# A nanobody against an S1 RNA-binding domain-containing protein

The target is an S1 RNA-binding domain-containing protein from *Streptomyces qinzhouensis*, or possibly one domain of it.

Target sequence: MPPPLTPRVMAVTTEPQSSEALKHFLNTLRAGEVRTGCVIRVEDREALVELDGFPGPGKALGRIPRGDLTRKAIGHPSEAVSVGQQLTFEVIAVD

Starting nanobody (VHH): QVQLQESGGGLVQPGGSLRLSCIASGRTFSIRSMGWFRQVPGKERTFVSGINWSGGSTYYVNSVKGRFTISRDRAKNTVYLQMNSLKPEDTAVYYCAASLKLSEDTYWGQGTQVTVSS

The target's site comprises a helix bearing A21, H24, F25 and T28, strands bearing R35, T36 and E50, and a loop from D52 to K59 rich in glycine and proline. Numbering is sequential along each chain, not an antibody scheme, and residues belong to the binder unless assigned to the target. All structures and changes in binding described here are computed, not measured.

## The acidic patch and the neighboring helix

For Y59N/S99R, predicted binding moves upward from the starting design. In CDR2, Y59 lies against target F25, L29, R35 and G53 and hydrogen-bonds to that arginine. The smaller N59 keeps this bond and the contact with target F25, and adds a bond to target T28.

In CDR3, S99 only rests on target P55, whereas R99 also forms a salt bridge with target E50 and bonds to the backbone of target G56 and G58. Arginine plausibly suits a place where an acid adjoins exposed backbone, although the two substitutions cannot be credited separately. Both enter the running best.

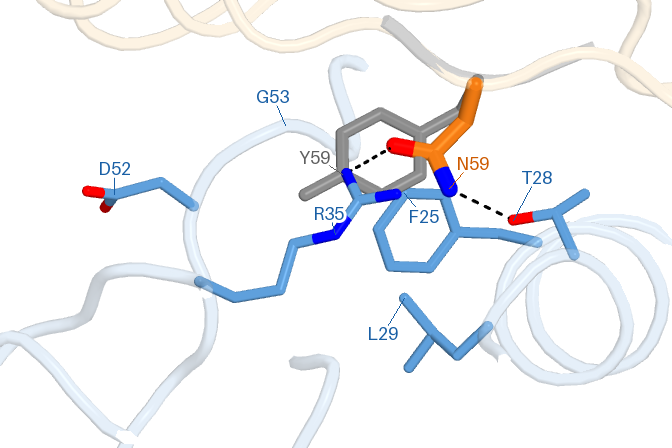
Y59N near target F25, T28 and R35, with the old side chain gray, the new one orange and target residues blue. Only one of the repeated predictions is pictured each time, with dashes for its possible hydrogen bonds; the text follows the consensus of the predictions, so the two can differ.

Mutant R32E/N59Q has far lower predicted affinity than the running best. R32, in CDR1, forms salt bridges with target E50 and D52, while E32 puts a like charge beside the latter. Q59 still touches target F25 but loses the hydrogen bonds of N59. Repulsion and lost bonding probably both contribute.

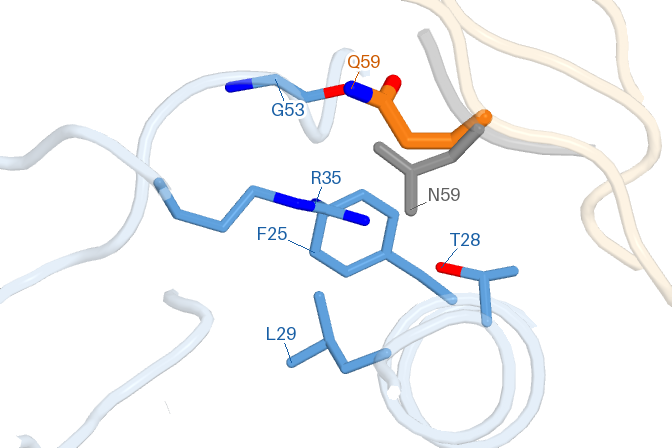
N59Q beside target F25, T28 and R35.

R32N/T106W is predicted to be unfavorable for binding. N32 hydrogen-bonds to target D52 but cannot form salt bridges. W106 covers target G56 and P57, as T106 does, without the threonine's bond to the loop backbone. Either loss could account for the decline.

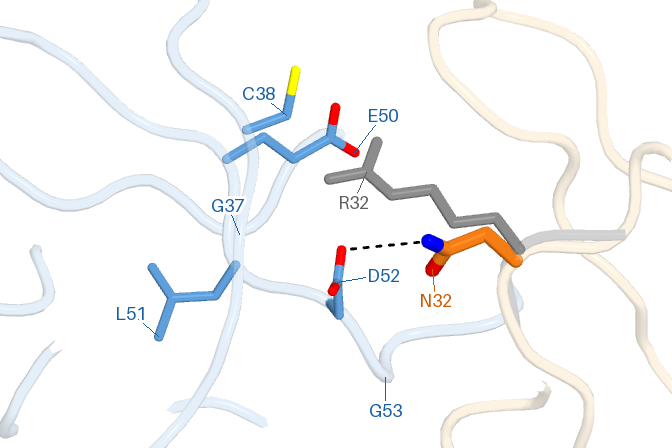
R32N beside target E50 and D52.

With R32Y/R99F, predicted binding falls steeply. Both arginines that pair with target E50 give way to uncharged rings, which may fit the acidic patch poorly. The mutant cannot be placed reliably on the target, so its contacts are unknown.

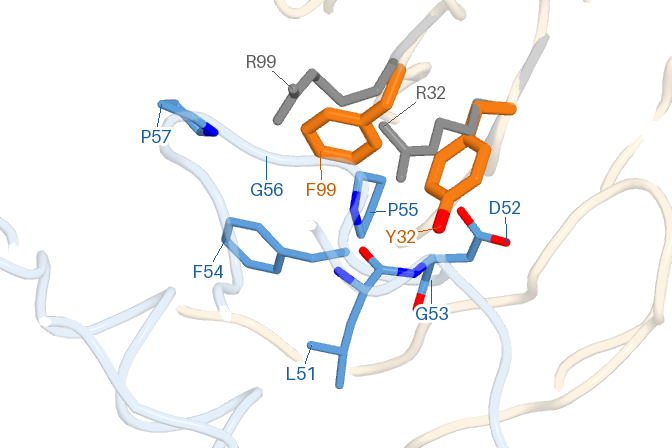
R32Y/R99F laid onto the earlier design's pose, near target D52 and P55.

Mutant G50N/N59T has much lower computed affinity than the running best and no dependable pose. G50 only grazes target G53 and P55, and a side chain there may crowd the loop. Threonine may also be too short to reproduce the bonds from N59 to target T28 and R35.

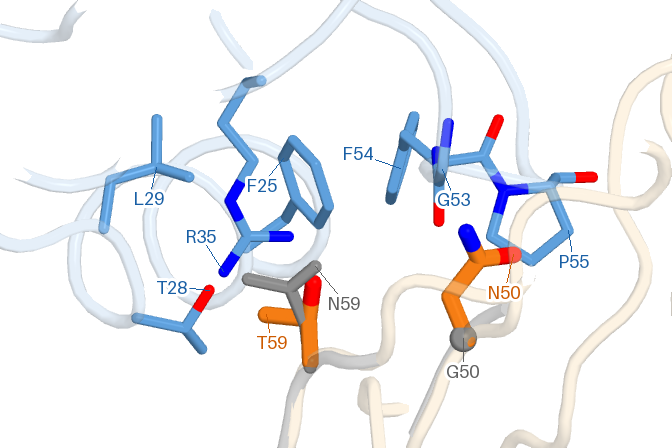
G50N/N59T superimposed on the earlier pose, with target T28, R35, G53 and P55.

## The strands and the glycine-rich loop

N52W/S57Q is expected to be unfavorable for binding. N52 hydrogen-bonds to target T36, whereas W52 lies across target T36, D52 and Q86 without that bond. S57 merely brushes target R35, while Q57 rests against it and bonds to the backbone of target V34. The broader contact brings no benefit, perhaps because tryptophan is too bulky for this polar edge.

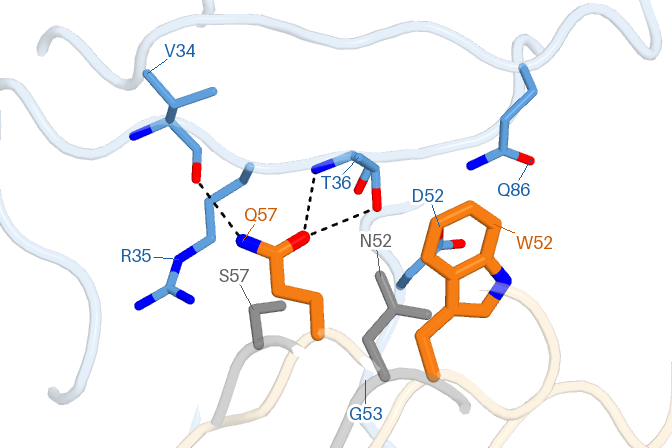
N52W/S57Q beside target V34, R35, T36 and Q86.

For S33F/T58E, the predicted direction of binding is sharply downward, and no reliable complex emerges. S33 sits against target G53 and P55, bonding to the glycine's backbone, so a phenyl ring probably lacks room. T58 reaches target R35 through its own backbone, which leaves the effect of glutamate unclear.

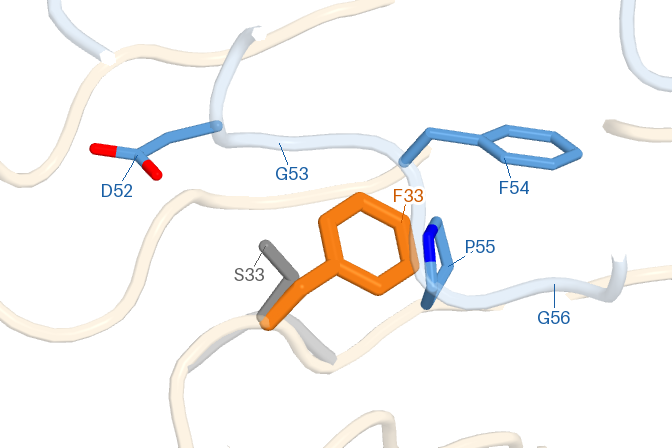
S33F laid onto the earlier pose, beside target G53, F54 and P55.

Mutant S33N/R99V has lower predicted affinity than the running best. N33 retains the serine's contacts and adds packing and a backbone bond at target F54. V99 keeps only the contact with target P55, giving up the salt bridge and backbone bonds, and CDR2 loses bonds from N52 and T58. These losses appear to outweigh the new contacts.

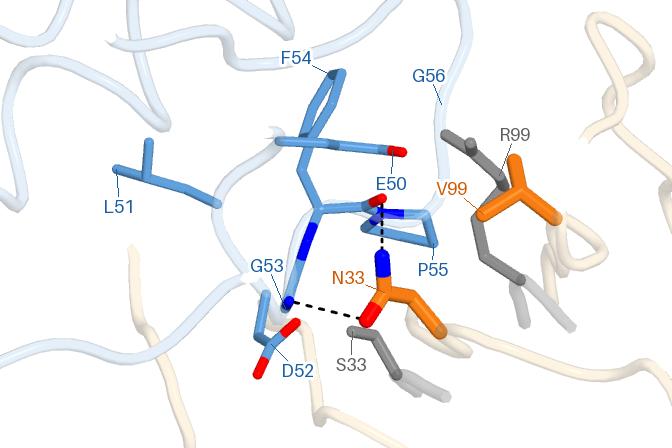
S33N/R99V beside target E50, G53, F54 and P55.

R32Y/R99Y is modelled as strongly unfavorable for binding, with no trustworthy pose. Unlike the phenylalanine tried at binder position 99, tyrosine can hydrogen-bond, yet it brings no rescue. Lost charge near target E50 and D52, or the bulk of the rings, could explain both mutants.

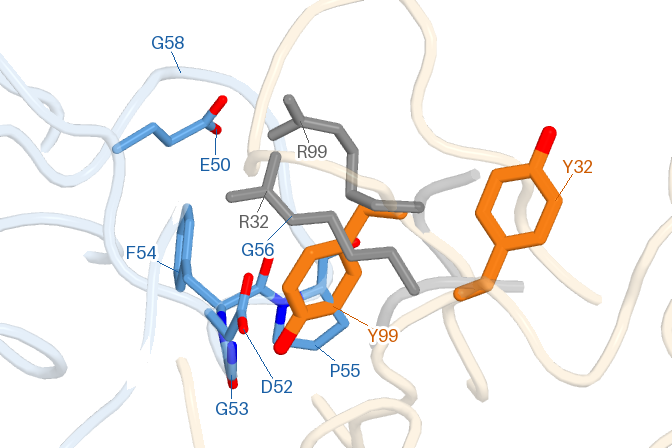
R32Y/R99Y superimposed on the earlier pose, near target E50, D52 and P55.

With I51L/N59D, predicted binding drops a long way. L51, like I51, hardly reaches target G53. D59 stays against target F25 but loses the bonds to target T28 and R35, and the backbone bond from binder T58 also disappears. Aspartate resembles asparagine in shape but cannot donate a side-chain hydrogen bond, which may matter here. It forms no salt bridge with the nearby target R35.

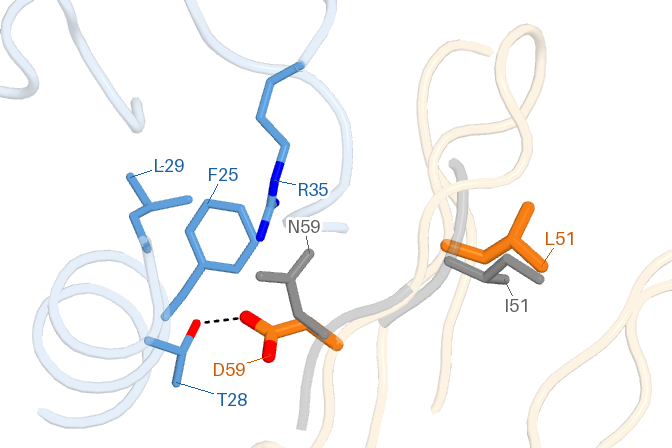
I51L/N59D with target F25, T28 and R35.

Mutant R32L/A98V is similar to the running best in predicted affinity. L32 lies against target E50 and D52 without salt bridges, and V98, like A98, only skims target P55. Elsewhere, K101 and L102 gain contact with target C38, while T58 and R99 each lose a hydrogen bond. New packing may compensate, so charge at binder position 32 seems dispensable in this setting. Neither substitution is carried forward.

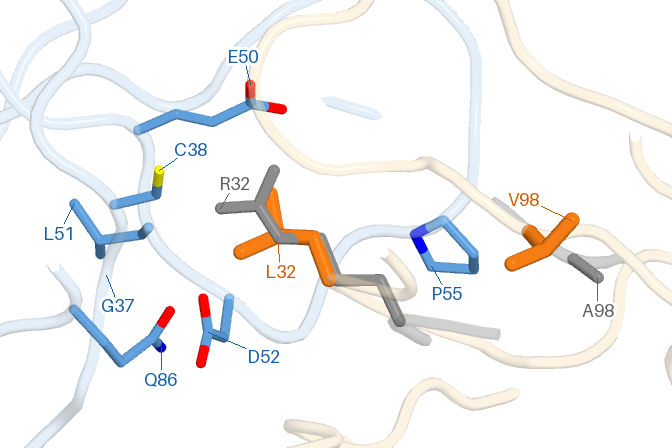
R32L/A98V beside target C38, E50, D52 and P55.

S33A/E104G is predicted to be favorable for binding. A33 keeps the fit against target G53 and P55 without the serine's hydrogen bond. G104 gives up the glutamate's packing and salt bridge with target K59. The contacts do not explain the gain, but they suggest that neither polar interaction is essential. This mutant becomes the running best.

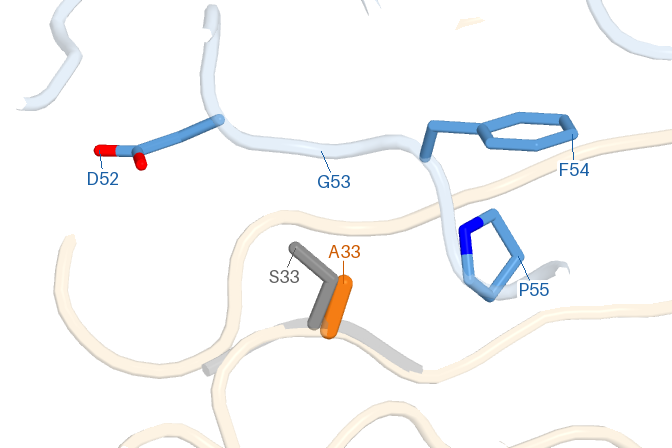
S33A beside target G53 and P55.

## The CDR2 rim

For S54R/R99T, computed binding turns steeply downward. Neither S54 nor R54 makes lasting contact with the target. T99 bonds to the backbone of target P55 but loses the salt bridge to target E50 and the bond to target G58. Binder R32 also loses its bridge to target D52. Removal of R99 is the likelier cause, though it is not tested alone.

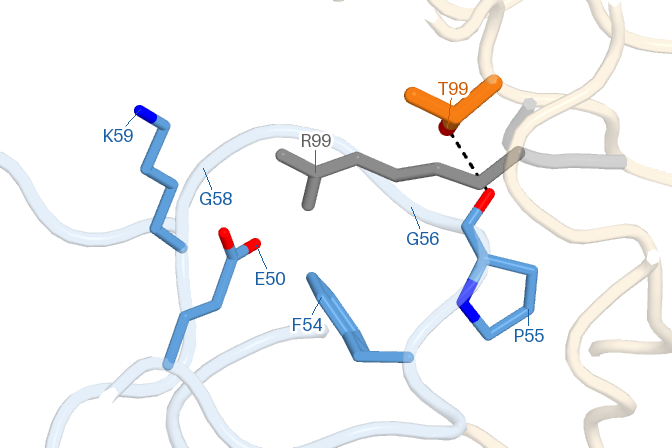
R99T beside target E50, P55 and G58.

Mutant N52T/G55D has higher predicted affinity than the running best. The bond from N52 to target T36 disappears, leaving T52 in glancing contact with target T36, D52 and G53. D55 just reaches target T36, where G55 has no steady contact. Binder S57 now settles against target R35, while N59 loses its packing against target T28. A small adjustment of CDR2 may be responsible, but the contacts offer no clear explanation. Both substitutions are carried forward.

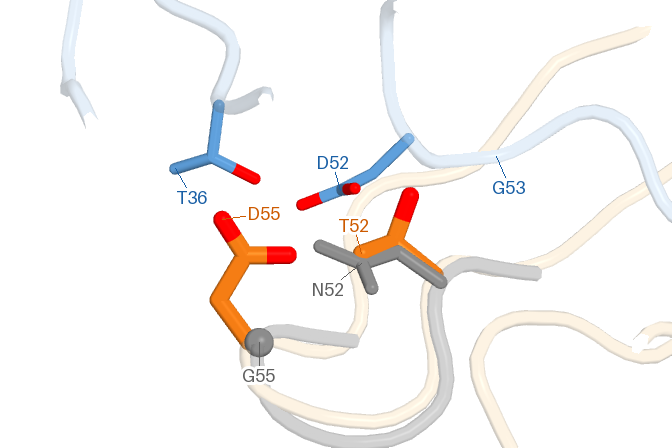
N52T/G55D beside target T36, D52 and G53.

## The surface around target P55

A33R/G50L is predicted to be highly unfavorable for binding. A33 rests on target G53 and P55, and G50 lies just within reach of them. Larger side chains probably take up space that the loop needs, although the mutant yields no reliable pose to confirm this.

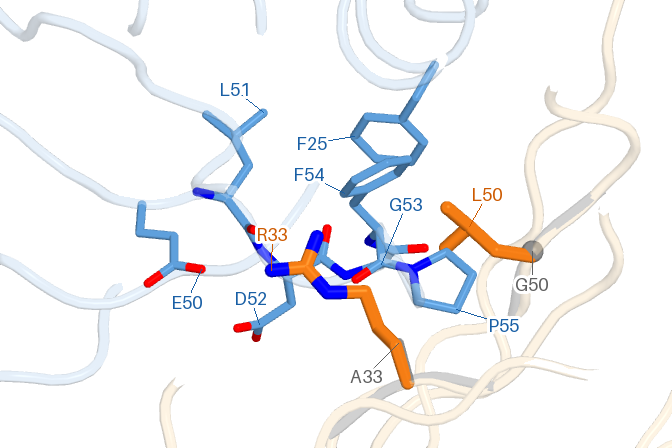
A33R/G50L laid onto the earlier pose, near target G53, F54 and P55.

With G35A/N59Y, predicted binding declines sharply. A35 presses on target P55, which G35 only grazes. The restored Y59 regains its packing with target L29, R35 and G53 but makes neither of the asparagine's hydrogen bonds. Binder F47, S57 and T106 each lose a contact as well. The added methyl may displace the loop, the lost bonds may be costly, or both.

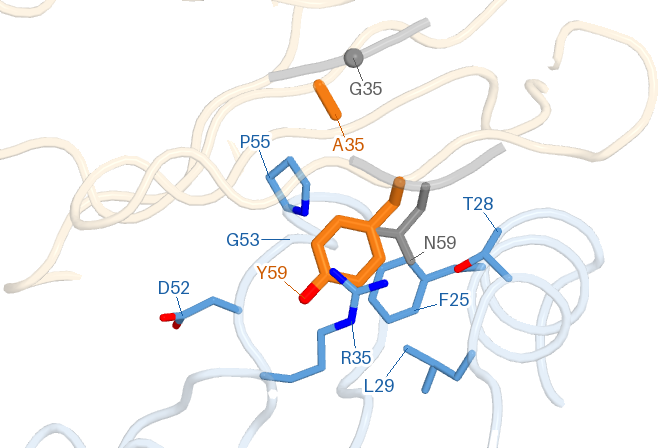
G35A/N59Y with target F25, T28, R35 and P55.

Mutant A33W/A97I has far lower expected affinity than the running best, and its placement is uncertain. Both alanines lie directly against target P55, so enlarging them plausibly blocks the proline's approach.

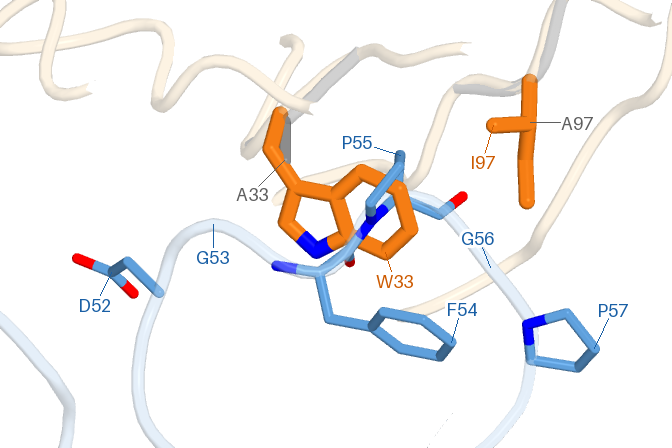
A33W/A97I superimposed on the earlier pose, beside target G53, P55 and G56.

## The whole interface

The best design overall carries S33A/N52T/G55D/Y59N/S99R/E104G and is predicted to bind far better than the starting nanobody, with a confidently modelled interface.

Final sequence: QVQLQESGGGLVQPGGSLRLSCIASGRTFSIRAMGWFRQVPGKERTFVSGITWSDGSTNYVNSVKGRFTISRDRAKNTVYLQMNSLKPEDTAVYYCAARLKLSGDTYWGQGTQVTVSS

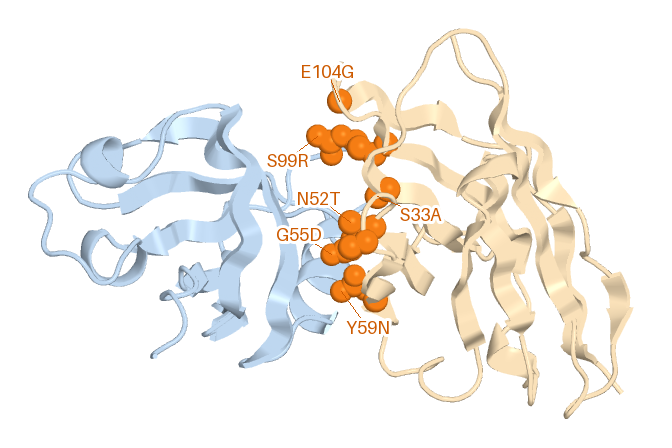
The final complex, with the target pale blue, the binder pale orange and side chains that differ from the start as orange spheres.

The predictions favor a binder that leaves room for the target loop around P55. Small residues at binder positions 33, 35, 50 and 97 line this space, and every mutant that enlarges one fares worse, though always alongside another substitution. Framework F37, F47 and W108, never varied, supply aromatic packing against the target's helix and loop, while T106 bonds to the loop backbone.

Around this center, the predictions favor arginine at binder position 99, reaching target E50 and the loop backbone, and asparagine at 59, linking target T28 and R35. R32 complements target E50 and D52, although leucine is tolerated together with A98V. At the rim, T52 with D55 is preferred, and the salt bridge to target K59 appears expendable. The changes to avoid, by these predictions, are an acid or an aromatic ring at binder position 32, replacement of R99 or N59, and added bulk facing target G53 and P55.